Substitutions in a minibinder against a BsuPI domain protein

The starting design is an 82-residue minibinder that lays its third strand along an exposed loop of the target, an intracellular proteinase inhibitor BsuPI domain-containing protein from Gemmatimonadota. All structures and effects on binding described here are estimates from structure prediction, and none has been measured.

Target sequence: MSGPPVSAALDVLVRDGIELAFRVTNNEVRKLELQFPSGQTHDFAVVDSLGREIWRWSEGRLFTQALQTRVLESNASLSWSARWRESLAPGRYAAIATLLSENRPIEQRVEFVVGAAQAADSRE

Starting design: GFRVREYNDKNGRVMLELKSKKTGEKYGMRPNFKEPDKLDPEERELYESILEELEKQEPESEEEAKAMEKVIEILKKNLAAQ

Binder Lys26, Gly28 and Arg30 form backbone hydrogen bonds with target Gln65, Phe63 and Gly60, respectively. The binder's helices support this pairing: Glu43 makes a salt bridge with target Arg61, Tyr47 lies against target Leu62, and Ile74 and Asn78 meet target Gly60. Each variant is built on, and compared with, the best design so far, called the working design. All substitutions are in the binder.

Arg13→Trp, in the second strand, is computed to be unfavorable. The arginine sits near the like charge of target Arg56, but the tryptophan that removes this pairing finds no lasting contact of its own. The backbones of binder Asn32 and Lys38 also lose their hydrogen bonds to target Glu59 and Arg61. Arg13 stays.

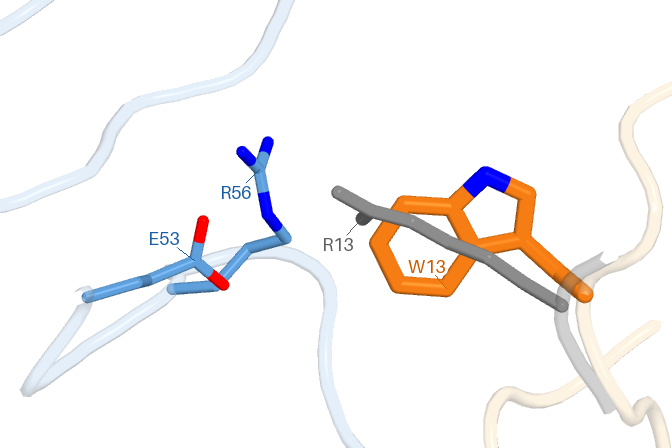
Arg13→Trp near target Glu53 and Arg56, with the old side chain in gray, the new one in orange and target residues in blue. Throughout, dashed lines are the polar contacts of just the one model drawn; the description keeps to bonds found in a majority of the models.

With Ile50→Met, in the first helix, the modelled interaction gets weaker. Isoleucine only grazes target Leu62, whereas methionine rests against it, but the hydrogen bond from binder Lys38 to target Arg61 disappears. Closer local packing evidently need not improve the whole interface, and Ile50 is kept.

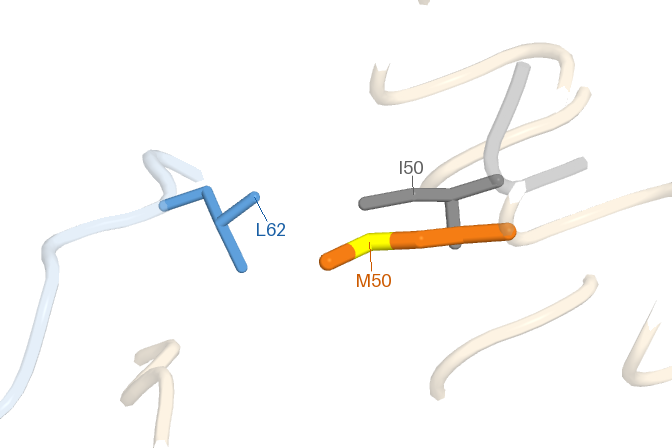
Ile50→Met beside target Leu62.

Tyr27→Ser, in the pairing strand, is predicted to be harmful. The tyrosine covers target Thr64, while the much smaller serine touches target Leu62 instead, and binder Asn32 and Lys38 lose their backbone bonds to the target. The ring may help seat the strand, and it is retained.

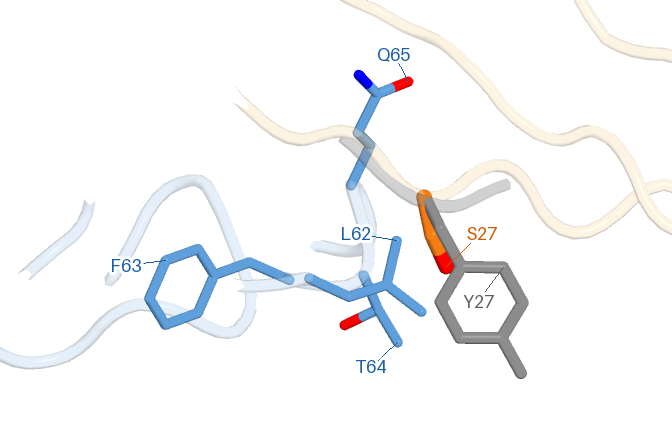
Tyr27→Ser with target Leu62, Phe63, Thr64 and Gln65.

Arg30→His, in the loop after that strand, is predicted to be harmless. Histidine keeps the backbone bond to target Gly60 but gives up the arginine's packing against target Glu59. New contacts from binder Tyr27 to target Phe63 and binder Phe33 to target Gly60 may compensate. With no net gain, Arg30 remains.

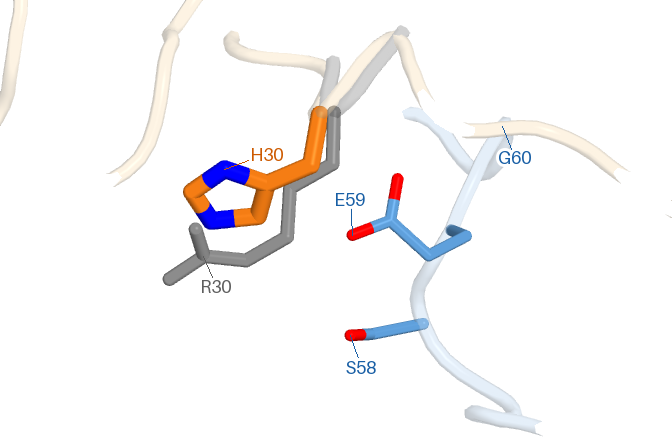
Arg30→His with target Ser58, Glu59 and Gly60.

Glu35→Pro, further along the loop, is computed to be neutral. The glutamate just brushes target Trp84 and Arg85, and proline has no stable partner. Nearby contacts are reshuffled: binder Lys34 gains a salt bridge with target Glu86, for example, while binder Asp37 loses its bridge to target Arg61. The substitution is not adopted.

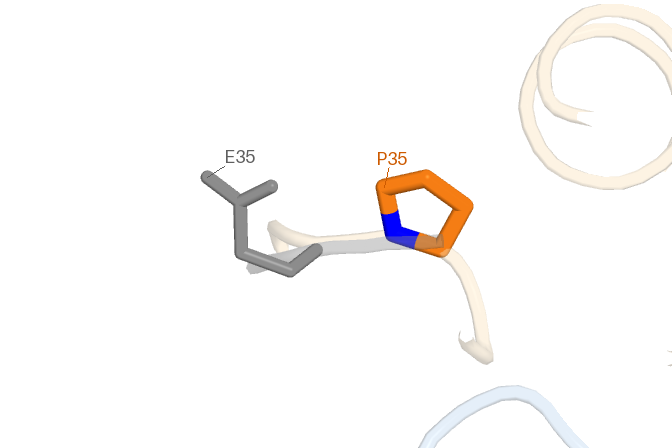
Ile-free loop site Glu35→Pro, with the old binder laid onto the new pose and no target residue close enough to draw.

The Ile74→Phe variant, altered in the second helix, is expected to be a much weaker binder. Isoleucine fits against target Gly60, and with phenylalanine no reliable placement on the target emerges. A rigid ring may be too bulky where the target's backbone comes so close, although an uncertain structure cannot confirm this. Ile74 stays.

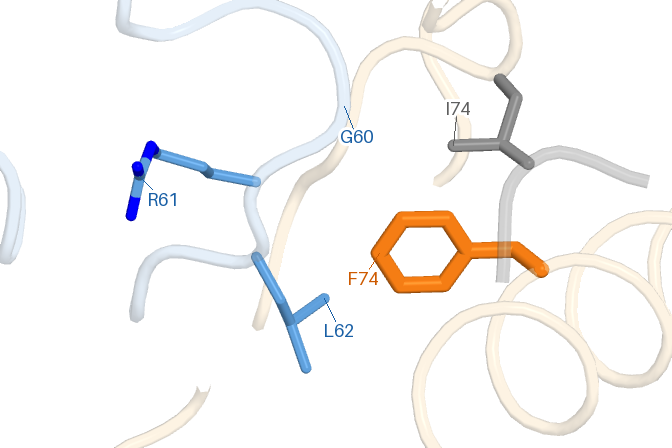
Ile74→Phe with target Gly60, Arg61 and Leu62.

Asn78→Leu, one helical turn later, leaves the modelled interaction about the same. The asparagine's hydrogen bond to the backbone of target Gly60 gives way to a glancing contact, while binder Tyr27 and Phe33 pick up packing on target Leu62 and Gly60. The bond therefore appears dispensable, but the working design is unchanged.

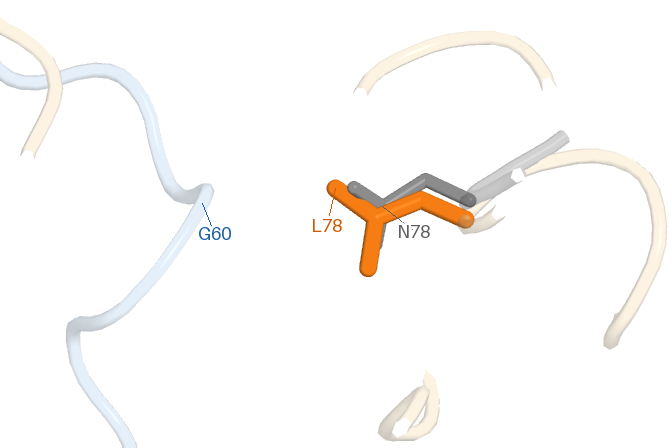
Asn78→Leu beside target Gly60.

Lys26→Val, in the pairing strand, is computed to be favorable. Both residues make a backbone hydrogen bond with target Gln65 and lie against it, so the contacts do not explain the gain. Removing a long, flexible, charged side chain is one possible cause. Val26 enters the working design.

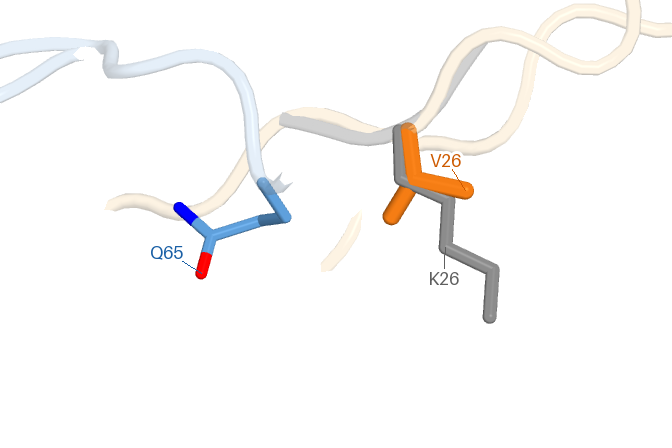
Lys26→Val beside target Gln65.

With Tyr27→Val, the modelled interaction gets much weaker. The tyrosine lies on target Thr64, whereas the valine variant yields no trustworthy complex. Valine generally suits strands, so this result and the serine variant together suggest that the position needs the reach or flat surface of the ring. Tyr27 is kept.

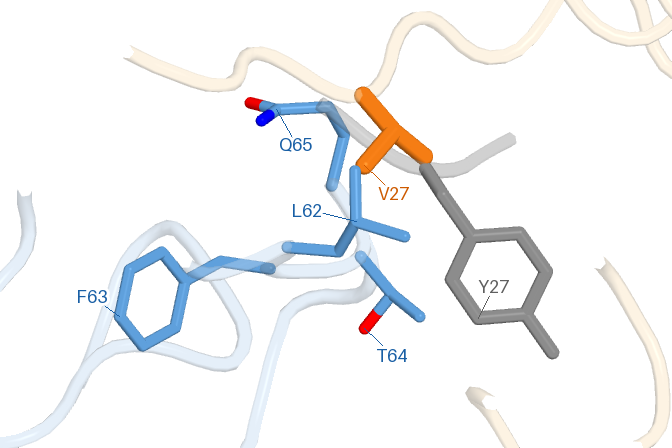
Tyr27→Val with target Leu62, Phe63, Thr64 and Gln65.

Asp37→Glu, in the loop before the first helix, is predicted to be harmful. In the working design, the aspartate bridges to target Arg61, hydrogen-bonds to target Trp57 and packs against target Ala82 and Arg83. The longer glutamate keeps the salt bridge but bonds to target Trp55 instead and loses that packing. Binder Asn78 also releases target Gly60. Preserving the charge is not enough, and the variant is set aside.

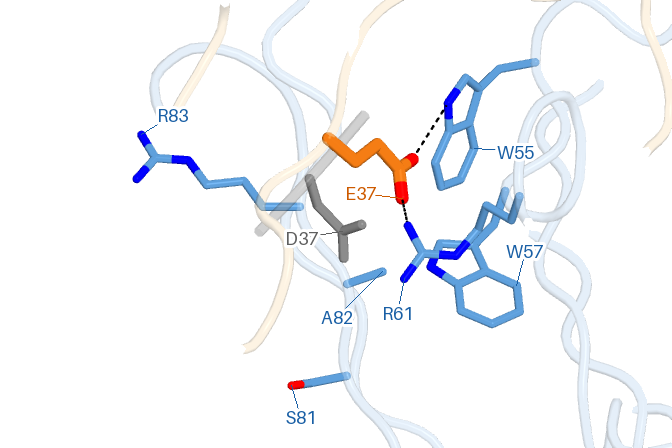
Asp37→Glu with target Trp55, Trp57, Arg61, Ser81, Ala82 and Arg83.

Asp37→Phe is predicted to be helpful. The aspartate's contacts, including the salt bridge, are replaced by a ring lying on target Gly60 and Arg61. Binder Phe33 and Leu46 gain packing on target Gly60 and Leu62, and binder Tyr47 bonds to the Gly60 backbone as binder Asn78 lets go. Glycine leaves the backbone exposed and arginine has a long nonpolar stem, so this stretch plausibly suits a flat hydrophobic cover better than either acid. Phe37 is carried forward.

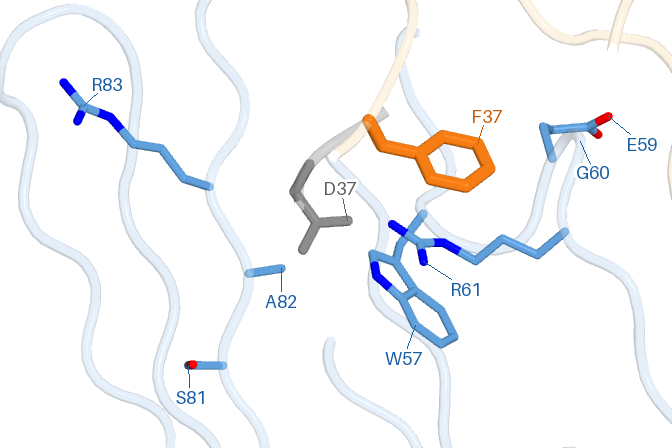
Asp37→Phe with target Trp57, Glu59, Gly60, Arg61, Ser81, Ala82 and Arg83.

Pro31→Tyr, early in the same loop, is computed to be strongly unfavorable. Proline hardly reaches target Glu59, and tyrosine makes no consistent contact. However, binder Asn32 loses its bond to Glu59 and binder Phe33 leaves target Gly60. The proline's constrained backbone probably shapes the loop that presents these neighbors, and it is retained.

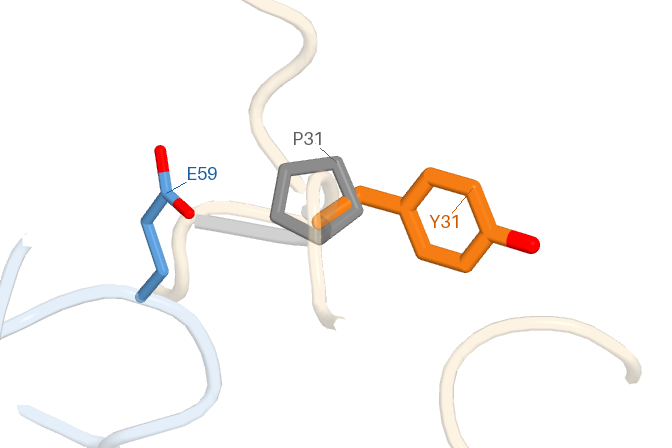
Pro31→Tyr near target Glu59.

The Gly28→Phe variant, altered in the middle of the pairing strand, is expected to be a stronger binder. Glycine offers only a backbone hydrogen bond to target Phe63. Phenylalanine keeps it and spreads over target Ser38, Phe63, Thr64 and Gln65, apparently covering a surface that glycine leaves bare. Binder Arg30 also comes to rest on target Arg56. Phe28 joins the working design.

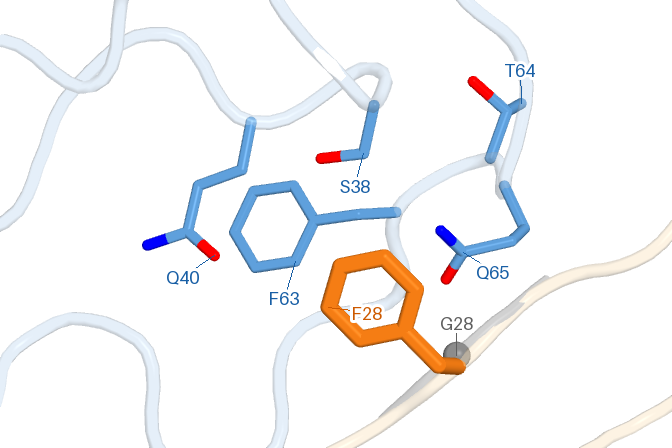
Gly28→Phe with target Ser38, Gln40, Phe63, Thr64 and Gln65.

Arg30→His, now made alongside Val26, Phe28 and Phe37, is computed to be unfavorable. Here the arginine packs against target Arg56, Ser58 and Glu59 and forms a salt bridge with Glu59. Histidine adds bonds to target Gln40 and the Arg61 backbone and touches target Phe63, but loses the bridge and the Arg56 packing. Binder Asn32 also loses its bond to Glu59. The earlier neutral swap presumably costs more now because the arginine does more, and Arg30 stays.

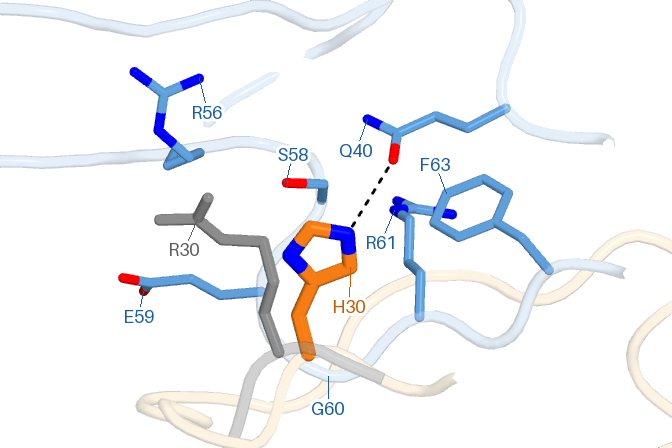
Arg30→His with target Gln40, Arg56, Ser58, Glu59, Gly60, Arg61 and Phe63.

Val26→Ala is predicted to be harmless. Alanine preserves the backbone bond and packing with target Gln65. Binder Glu17 gains a hydrogen bond to Gln65, while binder Leu18 loses contact with target Leu62. This suggests that the earlier gain owes more to removing lysine than to valine's particular shape. Val26 remains.

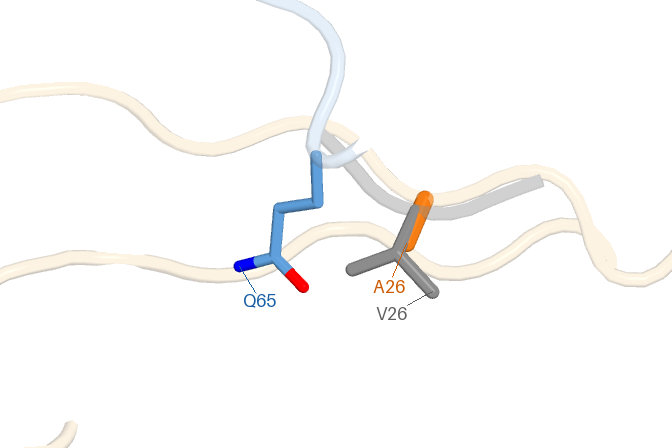
Val26→Ala beside target Gln65.

With Phe28→Val, the modelled interaction gets weaker. Valine keeps the backbone bond to target Phe63 and still touches target Gln65, but it no longer packs on target Ser38, Phe63 or Thr64. Binder Leu18 also leaves target Leu62. A small hydrophobic side chain seems unable to span this patch, so Phe28 is kept.

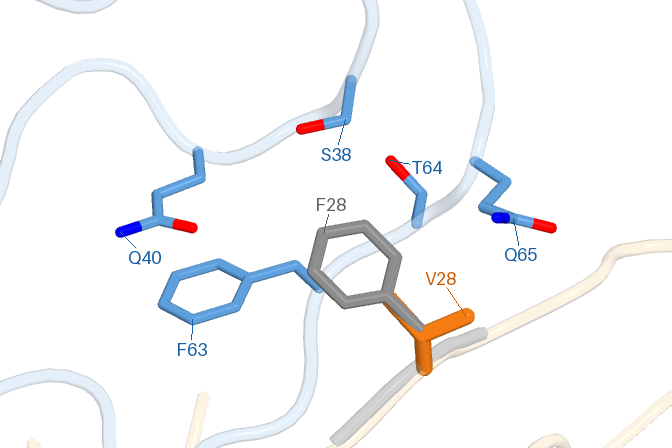
Phe28→Val with target Ser38, Gln40, Phe63, Thr64 and Gln65.

Met15→Arg, in the second strand, is computed to be neutral. Neither side chain holds a contact with the target, which probably explains why the added charge is tolerated. Binder Leu18 and Arg30 lose packing on target Leu62 and Ser58 at no evident cost. The substitution is not adopted.

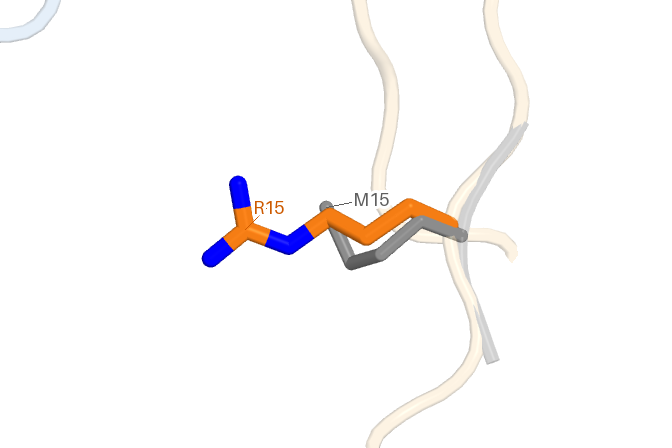
Met15→Arg, with no target residue close enough to draw.

Phe33→Leu, in the loop, leaves the modelled interaction essentially unchanged. Leucine rests on target Gly60 as phenylalanine does, although binder Asn32 loses its bond to target Glu59. A sizable nonpolar side chain appears sufficient here, with or without a ring. The working design keeps Phe33.

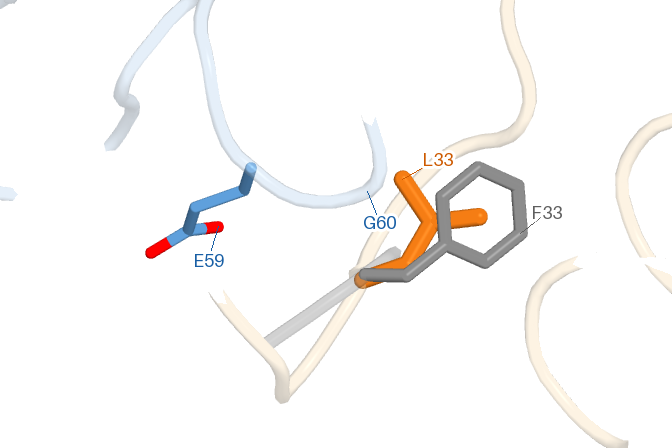
Phe33→Leu with target Glu59 and Gly60.

The best design overall combines Lys26→Val, Gly28→Phe and Asp37→Phe. It is expected to be a much stronger binder than the starting design, and its interface is predicted with confidence.

Final design: GFRVREYNDKNGRVMLELKSKKTGEVYFMRPNFKEPFKLDPEERELYESILEELEKQEPESEEEAKAMEKVIEILKKNLAAQ

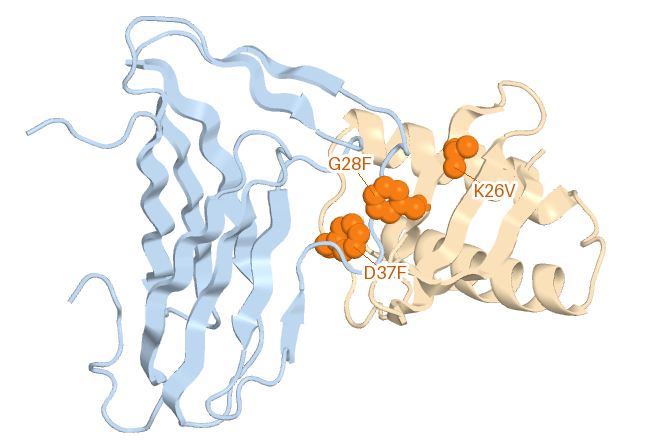
The final complex, with the target in pale blue, the binder in pale orange and side chains that differ from the start as orange spheres.

For this target, the predictions favor a binder that pairs through its backbone with target Gly60, Phe63 and Gln65 and covers the surrounding loop with well-placed side chains. Along the binder's strand, they favor a small uncharged residue at position 26, tyrosine at 27 against target Phe63 and Thr64, and phenylalanine at 28 reaching from target Ser38 to Gln65. In the binder's loop, they favor Arg30 paired with target Glu59, Pro31, phenylalanine or leucine at 33, and phenylalanine over either acid at 37, on target Gly60 and Arg61. Binder Glu43, which keeps its salt bridge with target Arg61, and Met29, Leu46 and Tyr47, which surround target Leu62, complete the core of the interface but are not tested by substitution.

The predictions weigh against shrinking binder Tyr27 or Phe28, against histidine at 30 once arginine is paired with target Glu59, and most strongly against valine at 27, tyrosine at 31 and phenylalanine at 74. Tryptophan at 13 and methionine at 50 are also disfavored. Aromatic rings thus appear useful where they can lie on open target surface, and costly where they may crowd a close fit or disturb the binder's loop.